Researcher: The target is an HTH HARE-type domain-containing protein from Mycoplasmopsis.

Target sequence: MKESGGCMKTMLSIALEYISEKSKDGKNIKFNDIFKEIKANLNDKWVAEAENKNLDFKDLETNKKGELYRLLTVDSRFVHKGNNEWTIRNGFEINK

Starting nanobody, numbered sequentially rather than by an antibody scheme: QVQLVESGGGSVQAGGSLRLSCAASGYTSGILITAWFRQAPGKGDERVAVIDIGRGTTNYADSVKGRFTISQDNAKNTVYLQMNSLKPEDTALYYCASLDRTSRDDFGLNWGQGTQVTVSS

Folding the sequences together gives this model.
Amino acid sequence: MKESGGCMKTMLSIALEYISEKSKDGKNIKFNDIFKEIKANLNDKWVAEAENKNLDFKDLETNKKGELYRLLTVDSRFVHKGNNEWTIRNGFEINK
Amino acid sequence: QVQLVESGGGSVQAGGSLRLSCAASGYTSGILITAWFRQAPGKGDERVAVIDIGRGTTNYADSVKGRFTISQDNAKNTVYLQMNSLKPEDTALYYCASLDRTSRDDFGLNWGQGTQVTVSS
């Protein structure tokens, strides 16, 4: 019971929160920094998943990196700004 | 590395149809996702359709749902965007992007140059 708030954080929720906060001053956010934040939040769960499923942790972590790429590409709230840097669409420009 | 070439653009009357192709070539361990984007003059990019090959799912922007269909041809490494009931608002440069696995530990995000679609009233 390590995660506060009683709600399990997801890769999507962490990415949205992190990028929204870090991009407030107009900065675009590097993919590796986003993944590092997600890993910091979910690593214990990933270790447990790898042990439970008898998976190599490095392979599992790489699959999680691929999942982050999928989320950033699929979800319309994320915008790629080049050089693997990302930001959040503001509601004015994209989705209301 | 993967290279993407779009084709199938052109001019069409409102209400008409076009089929765009995104052909992939080059080295890859496998393409995971292909997405279509469009950029209209004076506007930002809009993600119009996504196909997630690994999960077998598709996703569409609200502005094109029911009119556009994304699909793939396994044999040709090609993803299509079927665009029906076209409107002048669909006028844009259409381009594709792909996510592929480049090695056991890495991924590539690739972009095409685009194909122009012009819809006249």

Modeller: Every structure and outcome here is a computed prediction, plausible but untested by experiment.

Researcher: I only have budget for variants that improve binding. Does swapping the binder's I to A at position 33 in CDR1, with R to D at position 55 in CDR2, qualify?

Modeller: The starting nanobody, our template, has no reliable pose, so its contacts are unknown. The pair doesn't qualify; predicted binding goes down. The variant can't be placed reliably either, leaving the cause open.

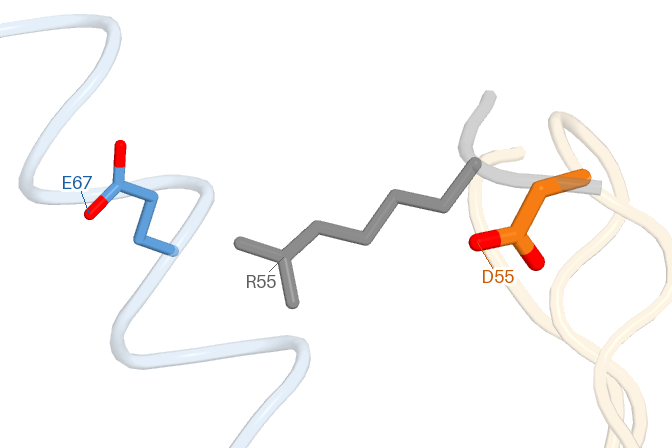
R to D at position 55 near target E67, with the old side chain gray, the new one orange and target residues blue. The close-ups each come from a single predicted structure, whose polar contacts are dashed; a bond that most other predictions lack is treated as absent in the text.

Researcher: With V to Y at position 50 and D to S at 52 in CDR2, plus F to L at 107 in CDR3, would the binder hold on more firmly?

Modeller: No, less firmly, by the prediction. Its placement stays uncertain, so no contact explains the drop.

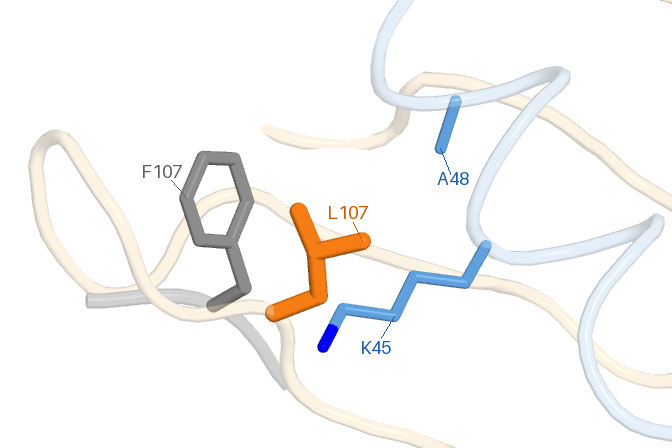
F to L at position 107, binders superimposed, with target K45 and A48.

Researcher: Would G to S at position 30 in CDR1, I to A at 33 and R to D at 55 make the binder better?

Modeller: Probably not; it looks worse. Adding serine to the earlier pair still yields no dependable pose.

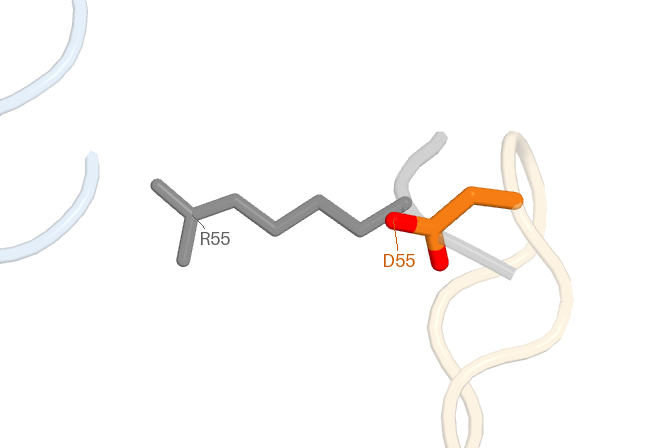
R to D at position 55, binders superimposed, with no target residue close enough to draw.

Researcher: Does I to A at position 33 earn a place in my budget on its own?

Modeller: It doesn't; predicted binding falls. The pose is unresolved, but this isolated swap suggests that isoleucine's larger hydrophobic side chain contributes something alanine cannot.

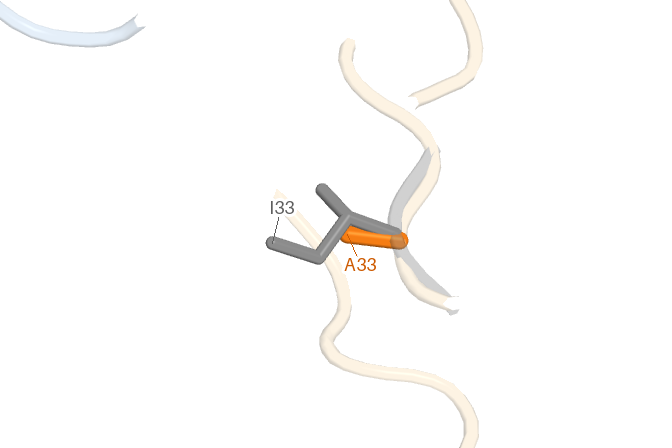
I to A at position 33, binders superimposed, with no target residue in drawing range.

Researcher: Would the grip be firmer with D to I at position 105, F to W at 107 and L to D at 109, all in CDR3?

Modeller: No, it is expected to be weaker. These swaps relocate a negative charge and enlarge a ring, but without a trustworthy pose I can't say which matters.

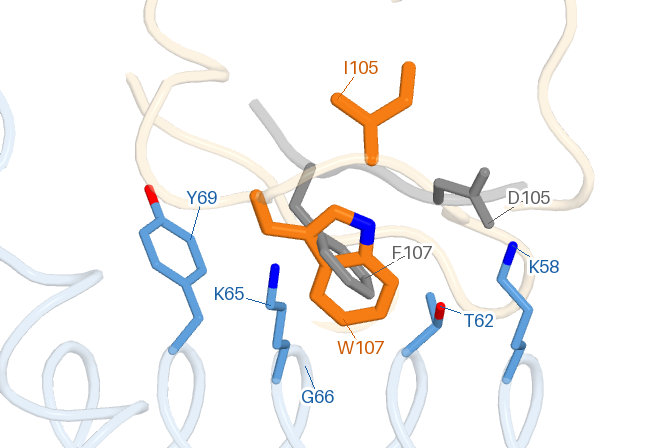
F to W at position 107 and D to I at 105, with target K58, T62, K65, G66 and Y69.

Researcher: Would I to T at position 33, D to P at 52 and G to R at 54 improve the binder?

Modeller: Probably not; it looks worse, again with no clear pose. Adding proline and removing glycine might restrict CDR2's backbone, though that is conjecture.

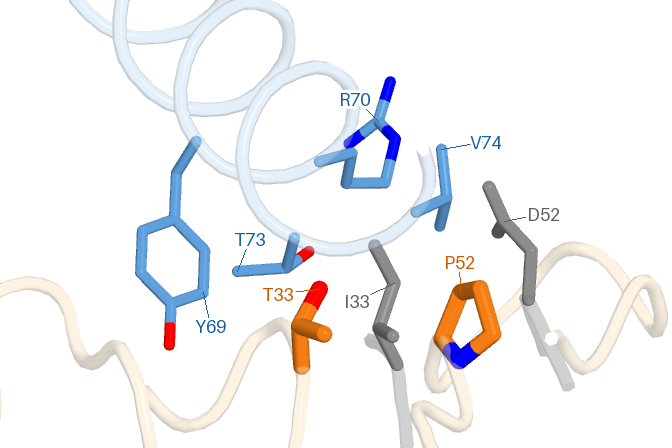
I to T at position 33 and D to P at 52, with target Y69, R70, T73 and V74.

Researcher: Do G to S at position 30, R to F at 101 in CDR3 and L to Y at 109 qualify for the budget?

Modeller: They don't; computed binding goes down. Despite two extra aromatic rings, the binder finds no convincing placement.

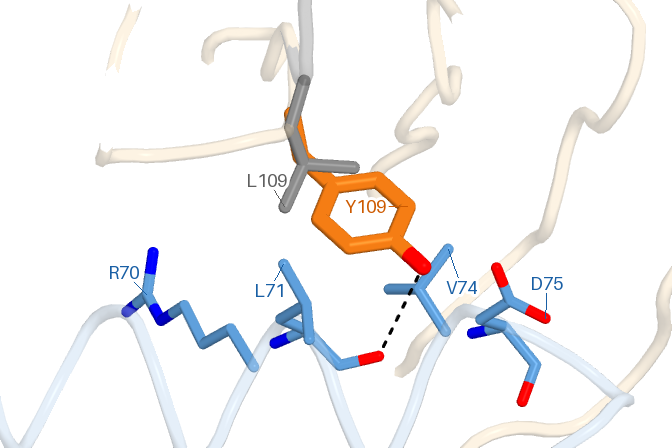
L to Y at position 109, binders superimposed, with target R70, L71, V74 and D75.

Researcher: With I to A at position 33 and T to R at 57 in CDR2, would it hold more firmly?

Modeller: No, less firmly in the model, and the pose remains doubtful. The alanine already loses alone, so this says little about the arginine.

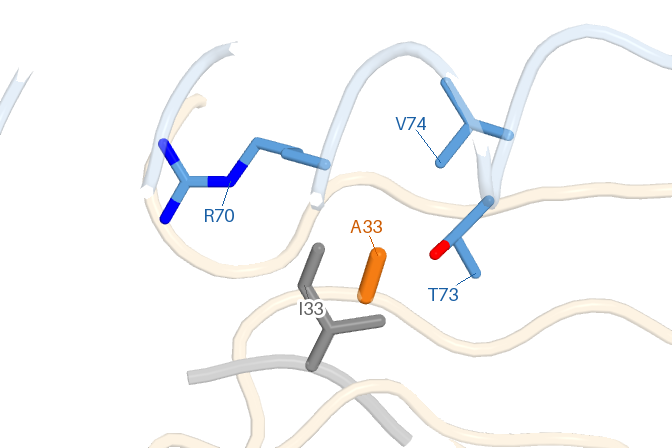
I to A at position 33, with target R70, T73 and V74.

Researcher: Would R to H at position 55, plus L to Y at 99 and R to N at 101 in CDR3, make it better?

Modeller: Probably not; it looks about unchanged. There are no dependable contacts to interpret, and the starting nanobody remains the template.

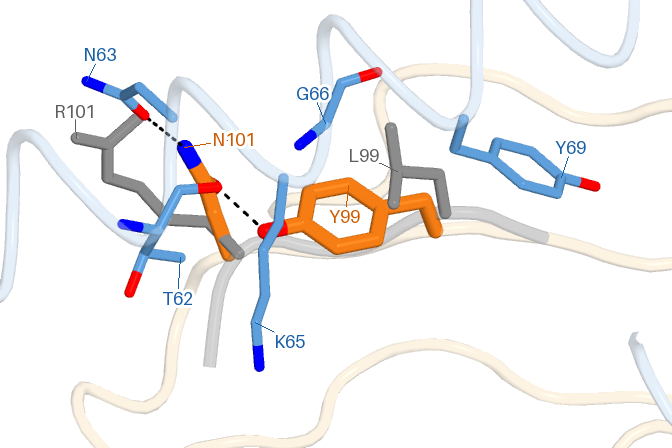
L to Y at position 99 and R to N at 101, binders superimposed, with target T62, N63, K65, G66 and Y69.

Researcher: Does F to W at position 107 qualify by itself?

Modeller: It qualifies; predicted binding goes up, and this becomes the template. A credible pose now appears, with binder W107 lying against target K65, G66 and Y69 and hydrogen bonding to the backbone of target T62. Glycine leaves room on a helix surface for a broad ring, and tryptophan offers an NH donor that phenylalanine lacks. Both probably help settle the binder. The same swap lost alongside changes at 105 and 109, so those companions apparently outweighed it.

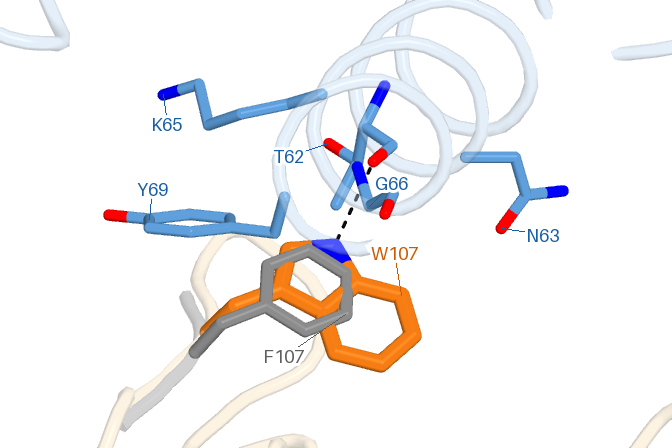
F to W at position 107, with target T62, N63, K65, G66 and Y69.

Researcher: Would it hold more firmly with L to M at position 99, R to I at 101 and R to N at 104?

Modeller: In the template's CDR3, L99 rests on target Y69, R101 hydrogen bonds to target N63, and R104 forms salt bridges with target D56 and D59. The predicted hold is far weaker. The pose becomes unreliable, perhaps because removing both arginines sacrifices polar contacts, although the methionine could contribute.

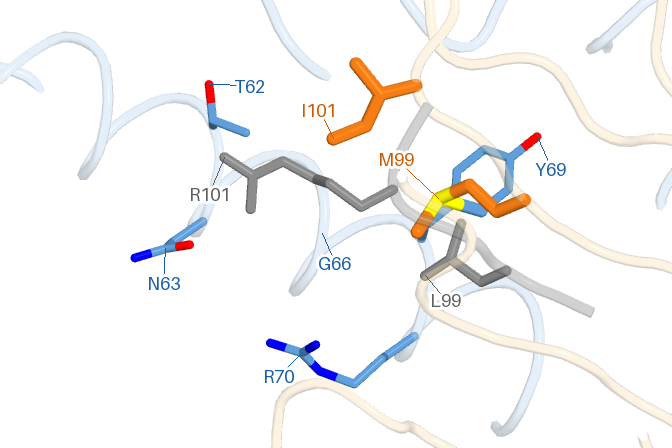
L to M at position 99 and R to I at 101, with target T62, N63, G66, Y69 and R70.

Researcher: Would D to W at position 52, R to D at 55 and L to F at 109 make a better binder?

Modeller: Binder D52 grazes target R70, binder R55 lies against that same arginine despite their like charges, and binder L109 contacts target Y69 and W86. Probably not; it looks far worse, with no settled pose. An acid near target R70 sounds attractive, but this variant also replaces an existing acid with a bulky ring, which may crowd the site.

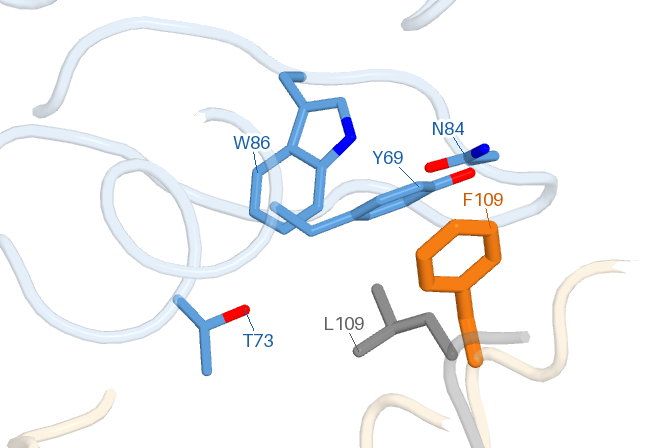
L to F at position 109, binders superimposed, with target Y69, T73, N84 and W86.

Researcher: Are T to R at position 57, R to Q at 101 and L to W at 109 worth my budget?

Modeller: Binder T57 has no steady partner, while R101 bonds to target N63 and L109 sits against target Y69 and W86. They are; predicted binding rises, and all three enter the template.

The pose shifts. Binder R57 leans on target V74, while Q101 only brushes target T62 and W109 grazes target T73. Binder L32 gains contact with target G66 and R70, and binder D52 settles against R70 too. Meanwhile, binder D45 loses its backbone hydrogen bond to target R89, and binder R47 releases target V74. The gain may come from this overall reseating, and no single swap can claim it.

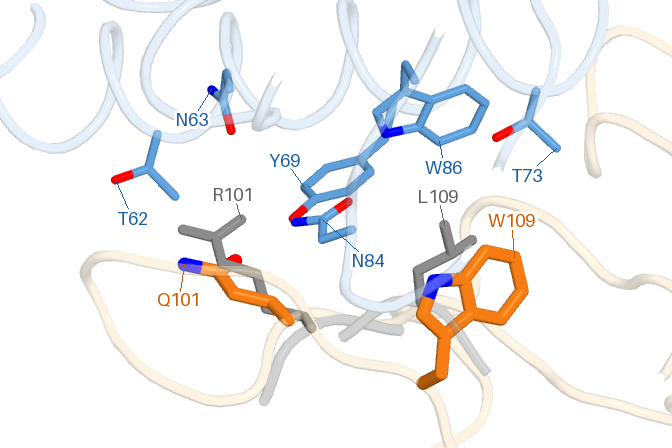
L to W at position 109 and R to Q at 101, with target T62, N63, Y69, T73, N84 and W86.

Researcher: With I to V at position 33, R to H at 104 and D to G at 105, would the grip tighten?

Modeller: Binder I33 presses on target R70 and T73. Binder R104 pairs with target D56 and D59, touches target K58 and bonds through its backbone to target T62. Binder D105 forms a salt bridge with that K58. No, the modelled grip is far looser, and the pose is uncertain. Losing the charge pairs, shortening the isoleucine and adding a flexible glycine could each play a part.

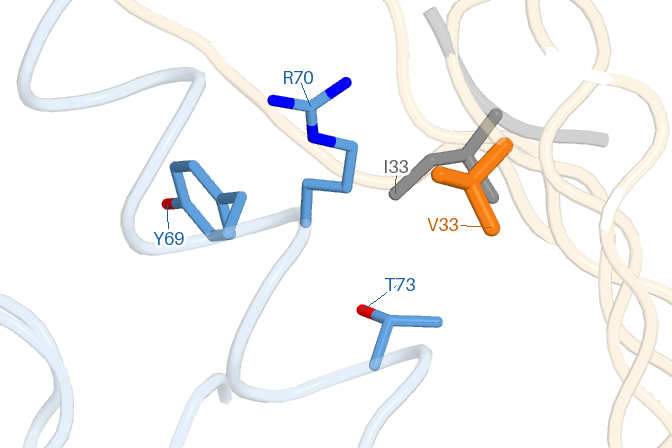
I to V at position 33, with target Y69, R70 and T73.

Researcher: Would G to I at position 54, R to A at 55 and W to F at 107 improve it?

Modeller: Binder G54 has no steady contact, and R55 forms a salt bridge with target E67 but lies against the target's positive R70. Binder W107 covers target T62, K65, G66 and Y69, bonding to the T62 backbone. Probably, yes; this becomes the template.

Binder I54 now rests on target R70, which A55 only skims. F107 covers the same four residues without the hydrogen bond, so that bond seems dispensable here. Binder V50, N59 and D62 lose their contacts with target T73, S76 and R89, respectively. Plausibly, replacing repulsion near target R70 with nonpolar packing outweighs these losses.

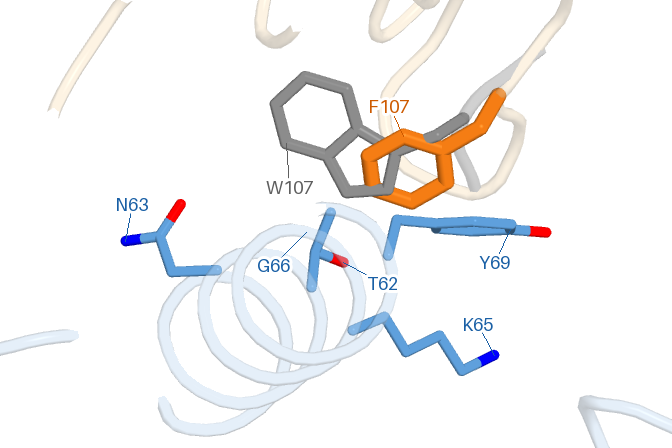
W to F at position 107, with target T62, N63, K65, G66 and Y69.

Researcher: Do L to M at position 32, I to M at 33 and F to I at 107 make the budget?

Modeller: Binder L32 touches target G66 and R70, I33 touches target R70 and T73, and F107 covers the patch around target G66. They don't; predicted binding drops sharply, and no clear pose survives. Flexible methionines may fit less snugly, and isoleucine lacks a flat ring to lay against the helix.

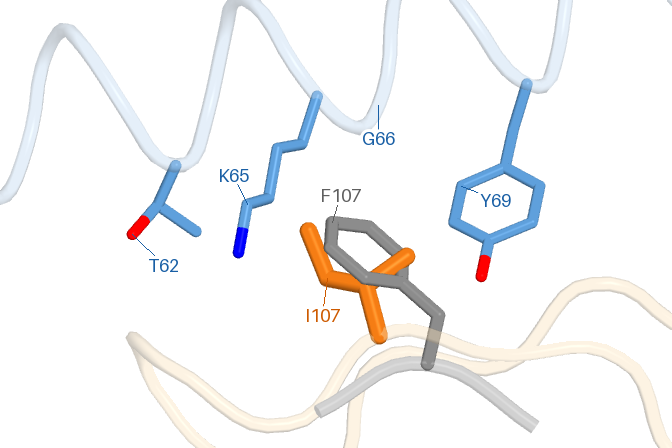
F to I at position 107, with target T62, K65, G66 and Y69.

Researcher: Would it hold more firmly with T to V at position 34 in CDR1 and D to V at 100 in CDR3?

Modeller: Neither old residue steadily touches the target. Yes, more firmly in the prediction, and both swaps join the template. The valines make no steady target contact either, so direct contacts don't explain the gain. Binder Q101 gains a hydrogen bond to the target T62 backbone, and D105 a salt bridge with target K65. Binder R104 loses its bridges to target D56 and D59 and its hydrogen bond to target T62. The valines may reshape the loops from within.

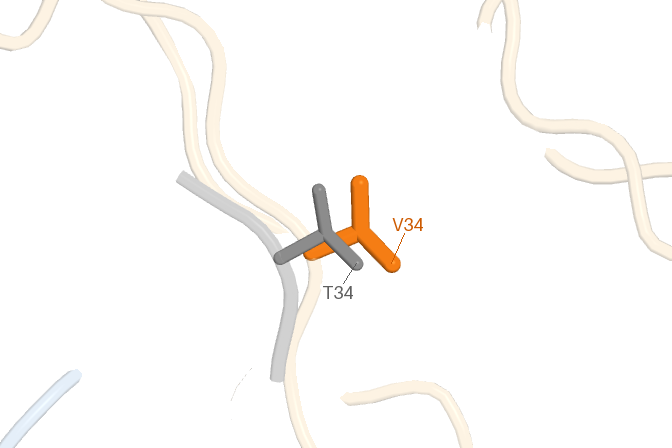
T to V at position 34, with no target residue near enough to show.

Researcher: Would L to G at position 32, L to M at 99 and F to L at 107 make it better?

Modeller: Binder L32 meets target G66 and R70, L99 meets target Y69, and F107 spans target K65, G66 and Y69. Probably not; it looks far worse. In a shifted pose, binder G32 merely grazes target R70, M99 moves to target T73, and L107 keeps only target Y69. Binder Q101 also loses its hydrogen bond. The smaller side chains at 32 and 107 likely leave the helix poorly covered.

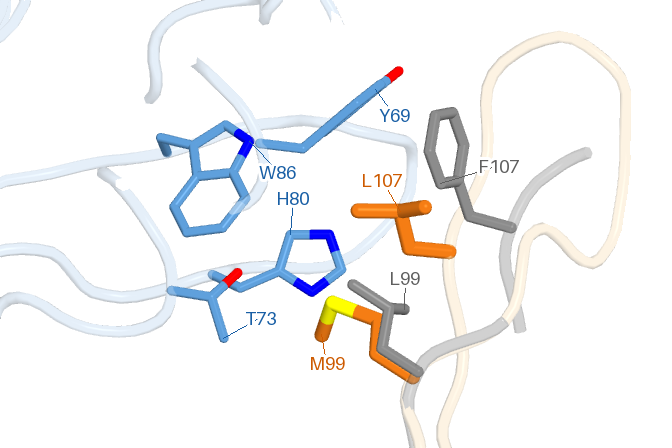
F to L at position 107 and L to M at 99, binders superimposed, with target Y69, T73, H80 and W86.

Researcher: Do I to G at position 54, R to T at 57 and Q to R at 101 qualify?

Modeller: Binder I54 contacts target R70, R57 contacts target V74, and Q101 bonds to the target T62 backbone. They don't; computed binding falls steeply. Restoring these three starting residues leaves no reliable pose, suggesting that their replacements collectively support the interface.

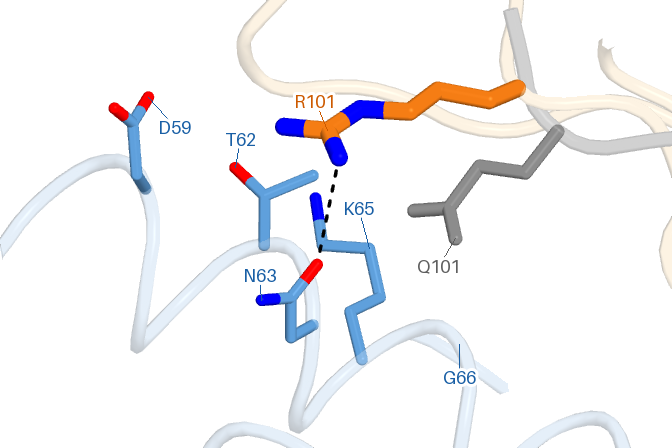
Q to R at position 101, with target D59, T62, N63, K65 and G66.

Researcher: Which design comes out best overall?

Modeller: The current template, predicted to be far better than the start, with a confidently modelled interface. It carries T to V at position 34, G to I at 54, R to A at 55, T to R at 57, D to V at 100, R to Q at 101 and L to W at 109. Position 107 is back to phenylalanine.

Final sequence: QVQLVESGGGSVQAGGSLRLSCAASGYTSGILIVAWFRQAPGKGDERVAVIDIIAGRTNYADSVKGRFTISQDNAKNTVYLQMNSLKPEDTALYYCASLVQTSRDDFGWNWGQGTQVTVSS

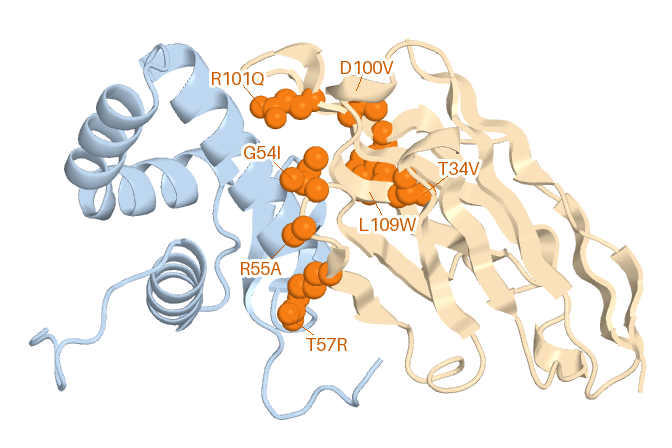
The whole final complex, target pale blue and binder pale orange, with side chains that differ from the start as orange spheres.

Researcher: What does this target want from a binder?

Modeller: The predictions favor covering its helical surface from E61 to V74. An aromatic residue at binder position 107 lies over target K65, G66 and Y69, with binder L99 also on Y69. Branched hydrophobic residues at binder positions 32, 33 and 54 surround target R70, while binder D52 pairs with its charge.

At one end, binder V50, R57 and N59 contact target V74, and binder R47 and W109 meet target T73. At the other, the model favors polar side chains: binder Q101 bonds to the target T62 backbone, while R104 and D105 pair with target E61 and K65, respectively. Valines at binder positions 34 and 100 seem to help indirectly as a pair.

The predictions discourage trimming binder I33 to alanine. Less certainly, because those swaps come in groups, they discourage an aliphatic residue at 107, replacing L32 or D52, and removing the charges at 104 and 105.